Researcher: The binder covers a mostly helical surface of adenylate kinase from Bacteroidota, where charged side chains surround small nonpolar patches.

The target sequence is: MLNIILFGPPGAGKGTQSEKIIDRYNLTHIATGDLFRKHLGEGTELGNLAQKYMDAGNLVPDEVVIGMVDEKLKENKNNNGYIFDGFPRTVTQAKALDALLEEKGQPIAGMIALDVPEEELKKRIKERGKTSGRSDDQDDKKIENRIKVYQEETMPVAKYYDSQGKFVKVKGVGTINDIFENICSEIEKLKR

The starting minibinder, of 86 residues, is: SGPPPRAGETPEQYRRRLAAYRLSLLLMLALIAAHQDPKYDDEAVFRARLEEIVAANGALVSREKQEEKIEYFLRLHRIFSKVRAQ

Predicted structure:
């Protein structure tokens, strides 16, 4: 059973790499946005609680988020583990995730962060923005702020897992396949 | 407010489902508050609080569902108690 966390700044290609990792290791993808959409679409009590906070303009409480993750982990799937995409986003969430997985005897193997120089990220985001027409993707200050927010949110969670020997950066520059093979190399080290 | 009625749902079925949602909301609020109040680190104290809320608000919720909700929120409480102990 392989449980990993994948993080990457905007423009890093995290989605593409997630798909390849899922296929190679037969993992189930967990992202909180997907959980919210599923719970809301099914009309669950957790979904309705989350919607109440979102409609009020408030952050969804960690207790609700963890409740949704717990429900997902209880689903019996024919898979070899989980890839957590952009979650956990706080140390409280990371500790709660560890507690959930410890009950299963299947802890997080590691947190992998794609490491891309800021100028390369800006270049990729601007190039994407030319085809999408999104103003956020073409404004240097907005791009820089998105990268800064990512770094600030990631740092405490990365320090938490690094203190356990469970954090690694992977160079996110190169071909899609080169980056993927580097990620797989680090996953194999973390499994040990 | 609350979730809307479902297609084919009788008014009685809807009232019971809405009551169950409202009970879960109150139990979630109690859990969030307990996260910030050390007296609820004692699981028995927190269980008594959940039972008090269910007694006051659970009239339209079956005993089986009431017990399921108490155990669900006690499990979440244990998870977050471990978080706080770290």
């Amino acid at each position: 059973m392989l449980n990993i966390i994948l993080f990457g700044p905007p423009g890093a290609g995290k989605g593409t790499q997630s798909e390849k990792i899922i296929d190679r290791y037969n993992l189930t993808h967990i992202a909180t946005g997907d959980l919210f959409r599923k719970h809301l679409g099914e009309g669950t009590e957790l979904g309705n609680l989350a919607q109440k906070y979102m409609d009020a303009g408030n952050l969804v409480p960690d207790e609700v988020v963890i409740g949704m993750v717990d429900e997902k982990l209880k689903e019996n799937k024919n898979n070899n583990g989980y890839i957590f995409d952009g979650f956990p986003r706080t140390v409280t969430q990371a500790k709660a995730l560890d507690a959930l997985l410890e009950e299963k005897g299947q802890p997080i193997a590691g947190m992998i962060a794609l490491d891309v120089p800021e100028e390369e990220l800006k270049k990729r985001i601007k190039e994407r923005g030319k085809t999408s027409g999104r103003s956020d993707d073409q404004d240097d200050k907005k791009i820089e702020n998105r990268i800064k927010v990512y770094q600030e949110e990631t740092m405490p969670v990365a320090k938490y897992y690094d203190s356990q020997g469970k954090f690694v950066k992977v160079k996110g520059v190169g071909t899609i396949n080169d980056i993927f093979e580097n990620i797989c190399s680090e996953i194999e080290k973390l499994k040990r | 407010s609350g979730p809307p009625p479902r297609a084919g749902e009788t008014p009685e079925q809807y009232r019971r489902r809405l009551a169950a949602y409202r009970l879960s909301l109150l139990l979630m609020l109690a859990l969030i508050a307990a996260h910030q109040d050390p007296k609820y680190d004692d699981e028995a104290v927190f269980r008594a609080r959940l039972e008090e809320i269910v007694a006051a608000n659970g009239a339209l919720v079956s005993r089986e569902k009431q017990e399921e909700k108490i155990e669900y929120f006690l499990r979440l409480h244990r998870i977050f108690s471990k978080v706080r102990a770290q």

How do they meet?

Modeller: The binder's first helix lies against target Leu49, Lys52 and Glu63, and its third against target Ile66, Asp70, Ala96 and Glu103. All structures and effects here are computed, and no binding has been measured.

Researcher: Each step makes replacements in the parent sequence, the best binder so far. Is Leu29 to Val with Arg75 to Lys expected to keep, gain or lose binding?

Modeller: Likely to keep it, and the parent sequence stays. Either residue at 29 only grazes target Tyr53. Lys75 keeps the salt bridge to target Asp70 but loses the one to Glu103, so one bridge may suffice here.

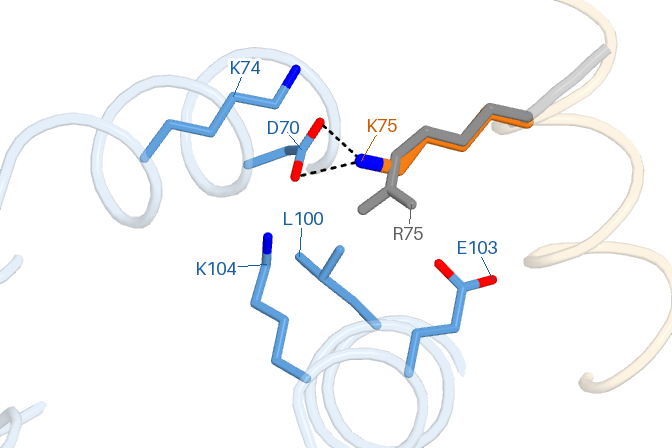
Arg75 to Lys, with the old side chain gray, the new one orange, and target residues including Asp70 and Glu103 blue. Here and below, any dashes link polar atoms that lie close in one sampled model; the description keeps to bonds found in a majority of the models.

Researcher: Does a variant with Arg75 to Trp, Leu76 to Pro, Ile79 to Val and Gln86 to Arg retain less affinity?

Modeller: Yes, far less is predicted, and it cannot be placed reliably. Trp lacks the charge that pairs Arg75 with target Asp70 and Glu103, Val has less reach toward target Ala96 and Leu100, and proline may disrupt the third helix. No single cause is isolated.

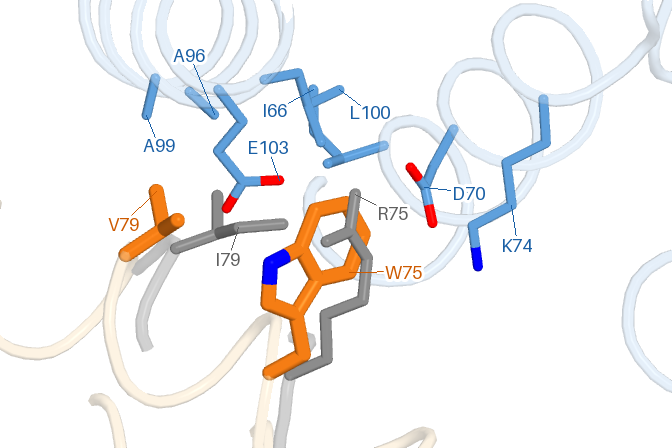
Arg75 to Trp and Ile79 to Val, laid onto the parent's pose, with target Asp70, Ala96, Leu100 and Glu103.

Researcher: Does Leu25 to Glu weaken or strengthen the grip?

Modeller: It strengthens the predicted grip and is carried forward. Leu25 rests against target Leu49 and Lys52. Glutamate keeps the Leu49 contact and forms a salt bridge with Lys52, a plausible source of the gain. Binder Arg6 and Tyr21 also gain hydrogen bonds to the target backbone.

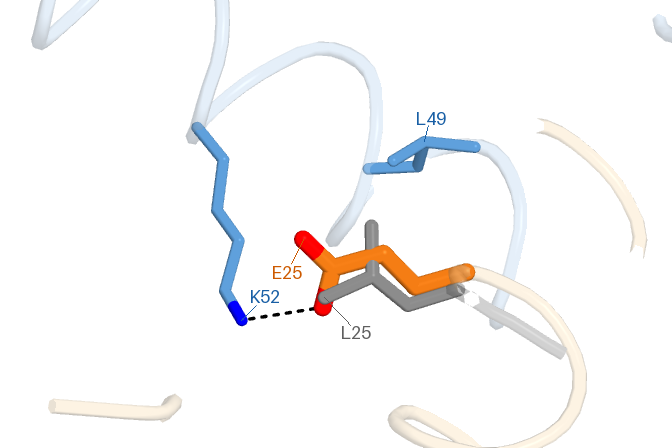
Leu25 to Glu, with target Leu49 and Lys52.

Researcher: If the Tyr21 to Ser variant were built, would it beat the parent sequence?

Modeller: Probably not; it is predicted to fall short. Tyrosine lies against target Glu45 and Asn48 and hydrogen bonds to the Gly43 backbone. The small serine offers only a hydrogen bond to Asn48, apparently too little compensation in this sequence.

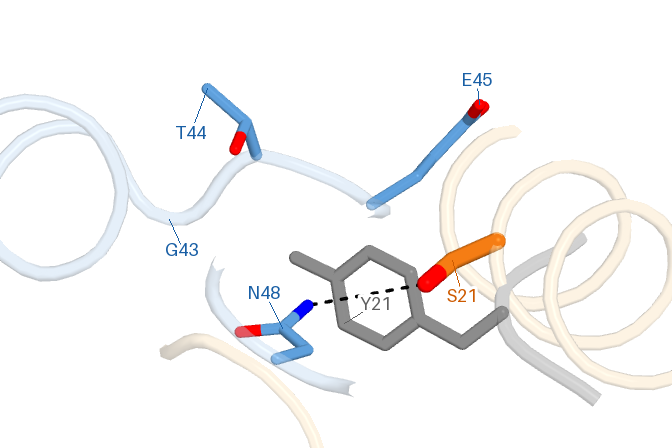
Tyr21 to Ser, with target Gly43, Thr44, Glu45 and Asn48.

Researcher: Is the variant with Arg75 to Val and Phe80 to Ile a stronger binder?

Modeller: No, it is modelled as far weaker, with no dependable placement. It gives up the charge facing target Asp70 and Glu103, and the ring covering target Asp62, Glu63, Ile66, Thr92 and Ala96. Either loss could be responsible.

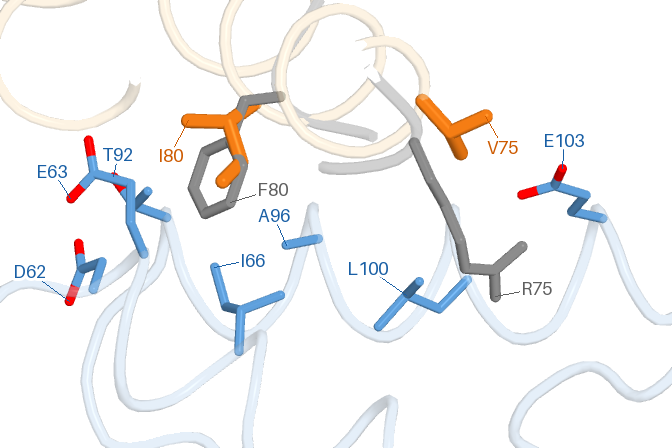
Arg75 to Val and Phe80 to Ile, with target Asp62, Ile66, Ala96 and Glu103.

Researcher: Should His35 to Asn with Phe73 to Tyr keep, gain or lose binding?

Modeller: A gain is expected, and both join the parent sequence. Asn35 keeps histidine's hydrogen bond to target Glu63 without pressing against it, while neither residue at 73 touches the target consistently. The smaller amide may fit more comfortably, but the contacts do not clearly explain the gain.

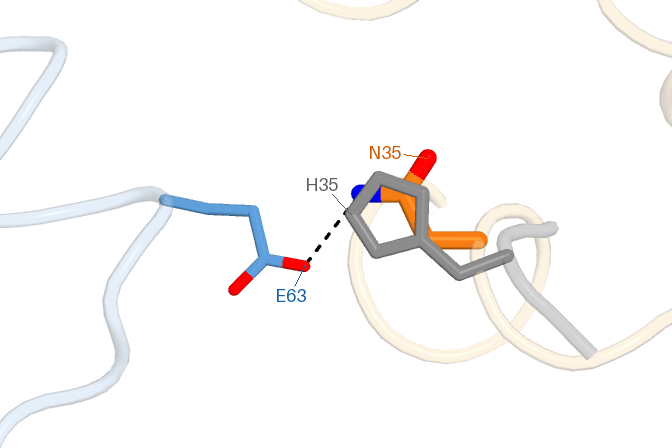
His35 to Asn, with target Glu63.

Researcher: Does Glu67 to Arg with Phe80 to Trp leave less affinity?

Modeller: No, predicted affinity is about the same, so neither is adopted. Position 67 makes no lasting contact either way. The larger ring at 80 keeps its neighbours and adds target Thr92, while binder Ile79 loses touch with target Ala96, perhaps an even trade.

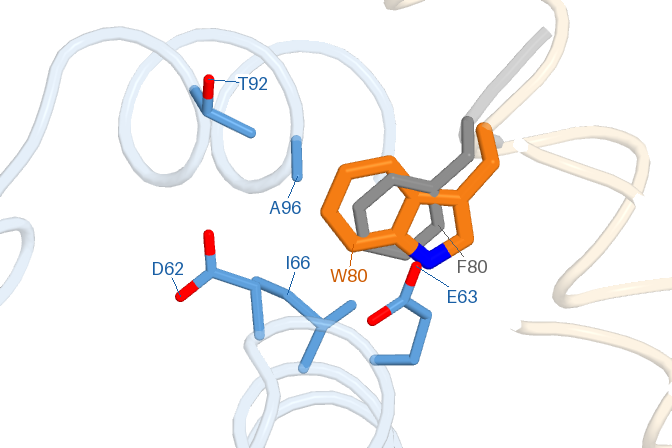
Phe80 to Trp, with target Asp62, Glu63, Ile66, Thr92 and Ala96.

Researcher: Do Met28 to Tyr, Lys69 to Ala, Arg75 to Lys and Lys82 to Leu together loosen or tighten the grip?

Modeller: They greatly loosen the modelled grip. Met28 spans target Leu49, Glu63 and Val64, whereas tyrosine meets Leu46 and Leu49. The salt bridges from Lys69 to target Glu45 and from Lys82 to target Glu103 disappear. Lys75 keeps both of arginine's bridges and is tolerated in the first step, so the other replacements seem likelier causes.

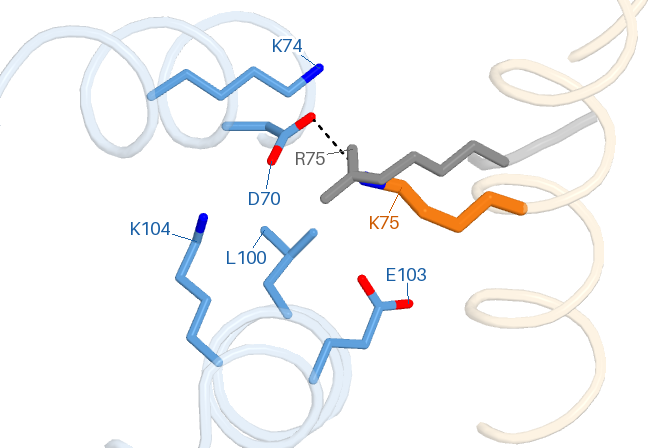
Arg75 to Lys, with target Asp70, Lys74 and Glu103.

Researcher: Would Glu25 to Asp, if built, outdo the parent sequence?

Modeller: Probably not; they are predicted to be even, and Glu25 stays. Both acids touch target Leu49 and pair with Lys52, suggesting that charge matters more here than length.

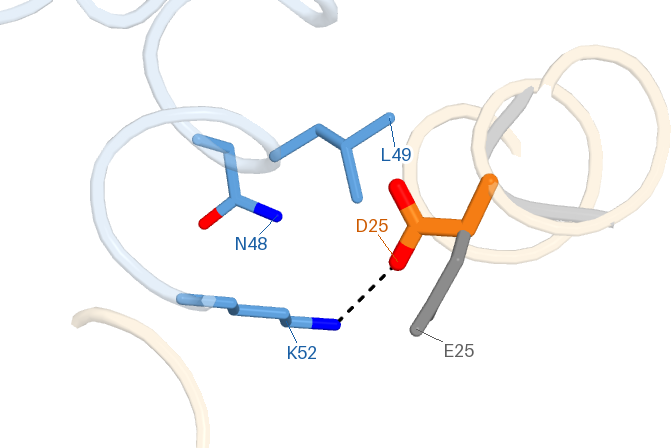
Glu25 to Asp, with target Asn48, Leu49 and Lys52.

Researcher: Does Ile79 to Glu make a stronger binder?

Modeller: No, a far weaker one is predicted, with its position uncertain. Isoleucine nestles among target Ala96, Ala99, Leu100 and Glu103. Glutamate would probably bury a charge on this largely nonpolar patch, beside another acid.

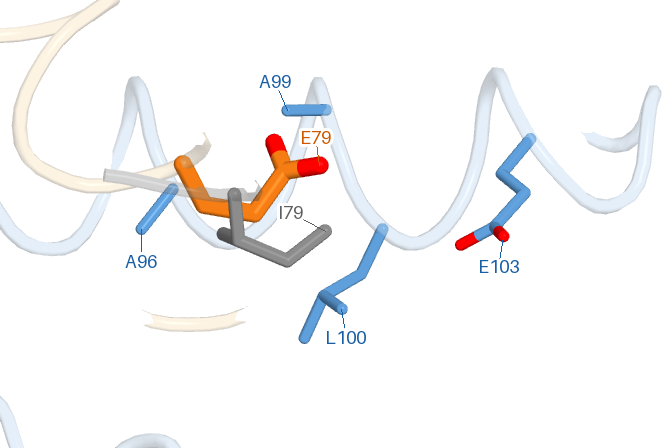
Ile79 to Glu, with target Ala96, Ala99, Leu100 and Glu103.

Researcher: Is binding kept, gained or lost with Glu25 to Leu and Asn35 to His?

Modeller: A large loss is expected. Leu25 still touches target Leu49 but cannot form the Lys52 salt bridge, and His35 only brushes target Glu63, without the hydrogen bond. Binder Tyr73 remains, so it apparently cannot sustain the earlier gains alone.

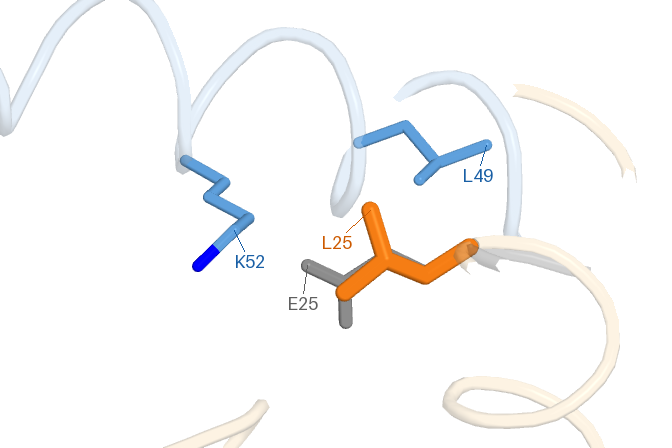
Glu25 to Leu, with target Leu49 and Lys52.

Researcher: Does the variant with Arg6 to Ala and Leu29 to Phe retain less affinity?

Modeller: No, computed affinity is about level, and the parent sequence stands. Alanine drops arginine's hydrogen bonds to the backbone of target Glu42 and Gly43, while Phe29 sits against target Tyr53, which leucine hardly reaches. These effects may cancel, or both may be small.

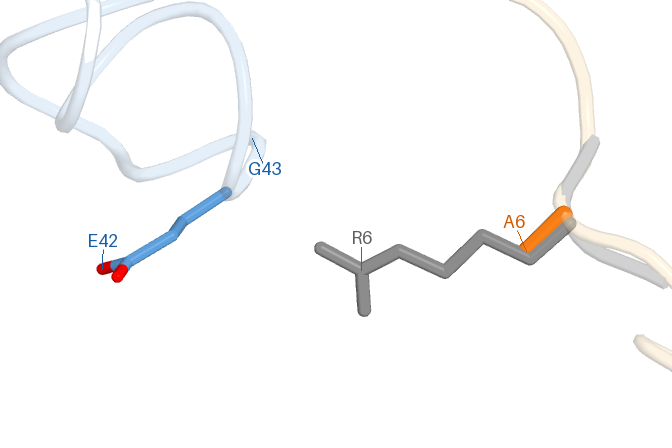
Arg6 to Ala, with target Glu42 and Gly43.

Researcher: Do Tyr21 to Ser, Val45 to Ala, Lys65 to Glu and Phe80 to Trp weaken or strengthen the hold?

Modeller: They strengthen the predicted hold, and all four are carried forward. Trp80 adds target Thr92, Ser21 gives up most of tyrosine's contacts, and binder positions 45 and 65 have no stable contact before or after. Elsewhere, binder Tyr72 gains a hydrogen bond to target Asp70 and binder Leu29 meets target Leu49, while binder Ser24 and Lys69 lose their polar links to target Glu45. Earlier, Ser21 alone does worse and Trp80 with Arg67 changes little, so the gain cannot be assigned to one replacement.

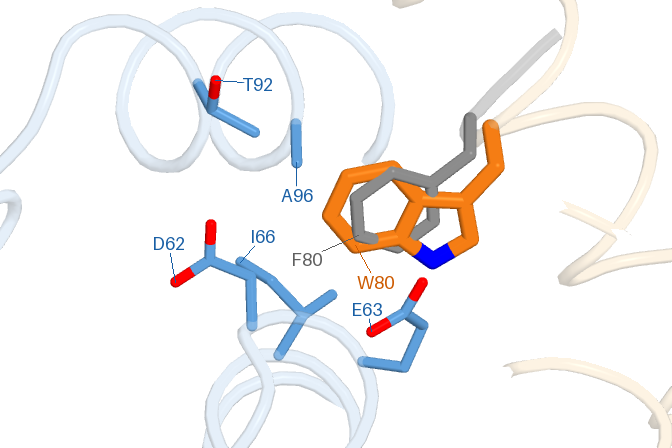
Phe80 to Trp, with target Asp62, Glu63, Ile66, Thr92 and Ala96.

Researcher: Assuming Arg75 to Asp with Val83 to Pro were built, would it beat this parent sequence?

Modeller: Probably not; it is predicted to fall far short, and it sits differently on the target. Position 75 loses its bridges to target Asp70 and Glu103, and position 83 leaves target Lys95 and Ala96. Repulsion between acids and a helix distorted by proline are both plausible causes.

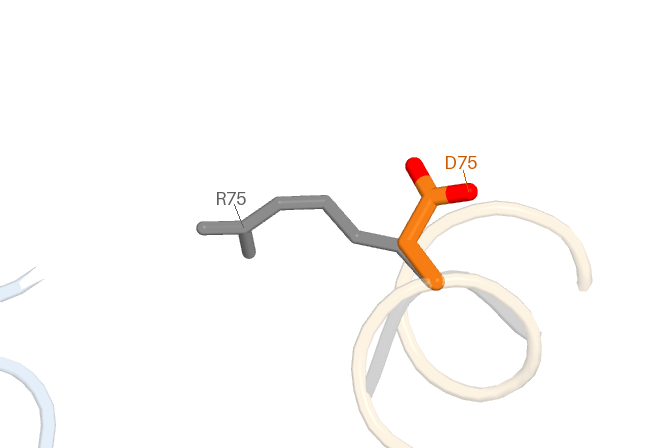
Arg75 to Asp, with the old binder laid onto the new pose and no target residue near enough to draw.

Researcher: Is the binder stronger with Ser24 to Leu, Ile32 to Met, Tyr72 to Leu and Trp80 to Phe?

Modeller: No, it is computed to be far weaker. Leu72 cannot make tyrosine's hydrogen bond to target Asp70, and position 24 shifts from target Glu45 to Leu46. Met32 adds target Tyr53, and Phe80 touches the same residues as tryptophan. The lost bond or smaller ring may matter, though the contacts do not account for so large a drop.

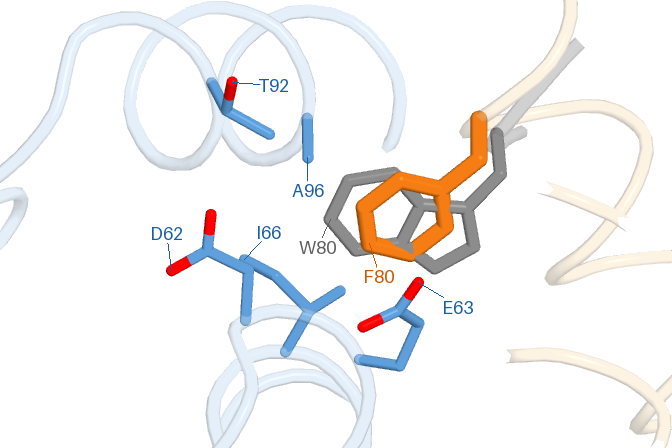
Trp80 to Phe, with target Asp62, Glu63, Ile66, Thr92 and Ala96.

Researcher: Would Pro3 to Gln, Trp80 to Tyr, Lys82 to Trp and Gln86 to Glu keep, gain or lose binding?

Modeller: They are expected to lose a great deal. Tyr80 hydrogen bonds to the backbone of target Asp62 and still touches Glu63, but leaves Ile66, Thr92 and Ala96. Gln3 settles against target Gly43 and Trp82 against target Lys95 and Ala99, while Glu86 draws back from Lys95. Uncovering the patch beneath position 80 is a reasonable suspect, though it is not isolated.

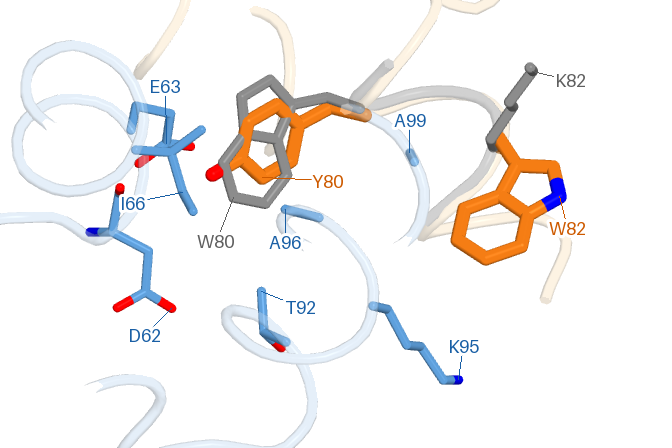
Trp80 to Tyr and Lys82 to Trp, with target Asp62, Ile66, Lys95 and Ala99.

Researcher: Does Leu29 to Val with Gln86 to Glu leave less affinity?

Modeller: No, about the same is predicted, and neither is kept. Position 29 still touches target Leu49, and position 86 target Lys95. The new acid forms no salt bridge with that lysine, which may be why no benefit appears.

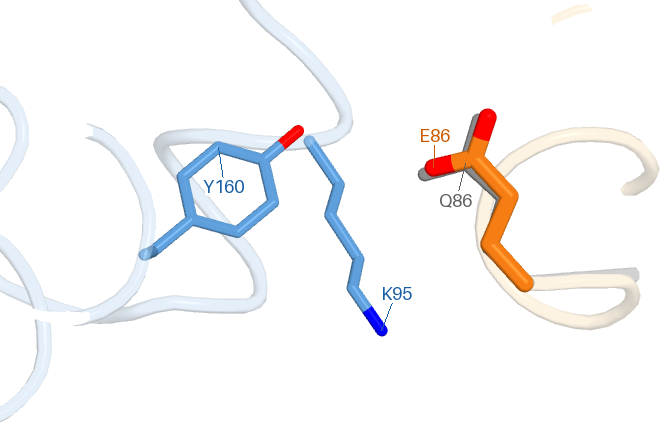
Gln86 to Glu, with target Lys95 and Tyr160.

Researcher: Does Leu76 to Phe weaken or strengthen the grip?

Modeller: Neither; the modelled grip is essentially unchanged, so Leu76 stays. The ring leans on target Asp70, which leucine only skims, but a nonpolar ring probably gains little against an acid.

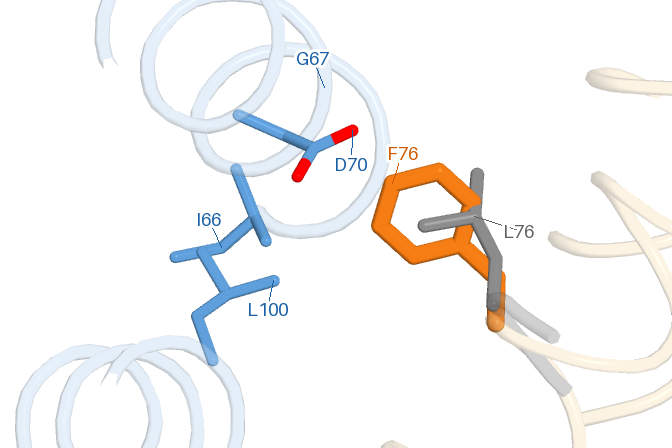
Leu76 to Phe, with target Ile66, Gly67, Asp70 and Leu100.

Researcher: Which design is best overall?

Modeller: The one carrying Tyr21 to Ser, Leu25 to Glu, His35 to Asn, Val45 to Ala, Lys65 to Glu, Phe73 to Tyr and Phe80 to Trp. It is predicted to bind far better than the start, with a confidently modelled interface.

Its sequence is: SGPPPRAGETPEQYRRRLAASRLSELLMLALIAANQDPKYDDEAAFRARLEEIVAANGALVSREEQEEKIEYYLRLHRIWSKVRAQ

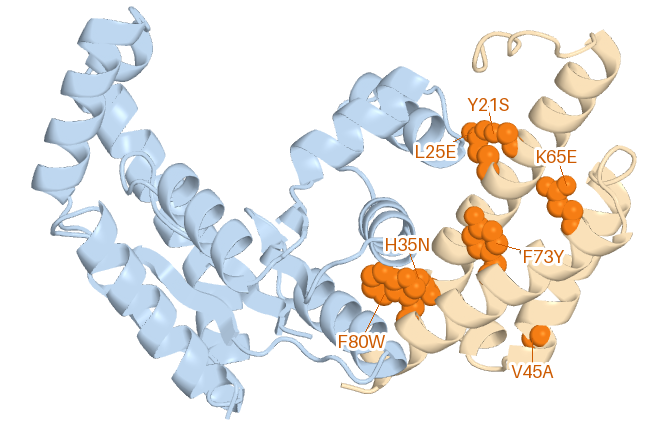
The final complex, with the target pale blue, the binder pale orange, and side chains that differ from the start as orange spheres.

Researcher: What does this target want from a binder?

Modeller: On the first helix, the predictions favor an acid at 25, either Glu or Asp, facing target Lys52. The best design also has nonpolar Met28 against target Leu49, and Asn35 hydrogen bonding to target Glu63.

On the third helix, they favor a positive residue at 75 for target Asp70 and Glu103, nonpolar Ile79 against target Leu100, and Trp or Phe at 80 over target Ile66 and Ala96. Binder Tyr72, bonding to target Asp70, and binder Val83, resting on target Lys95 and Ala96, complete this face. Among these positions, the evidence is cleanest for 25 and 79, since the others change only in combinations.

The predictions argue against an acid at 79 and, less directly, against removing the positive charge at 75, putting Ile or Tyr at 80, or placing proline in the third helix.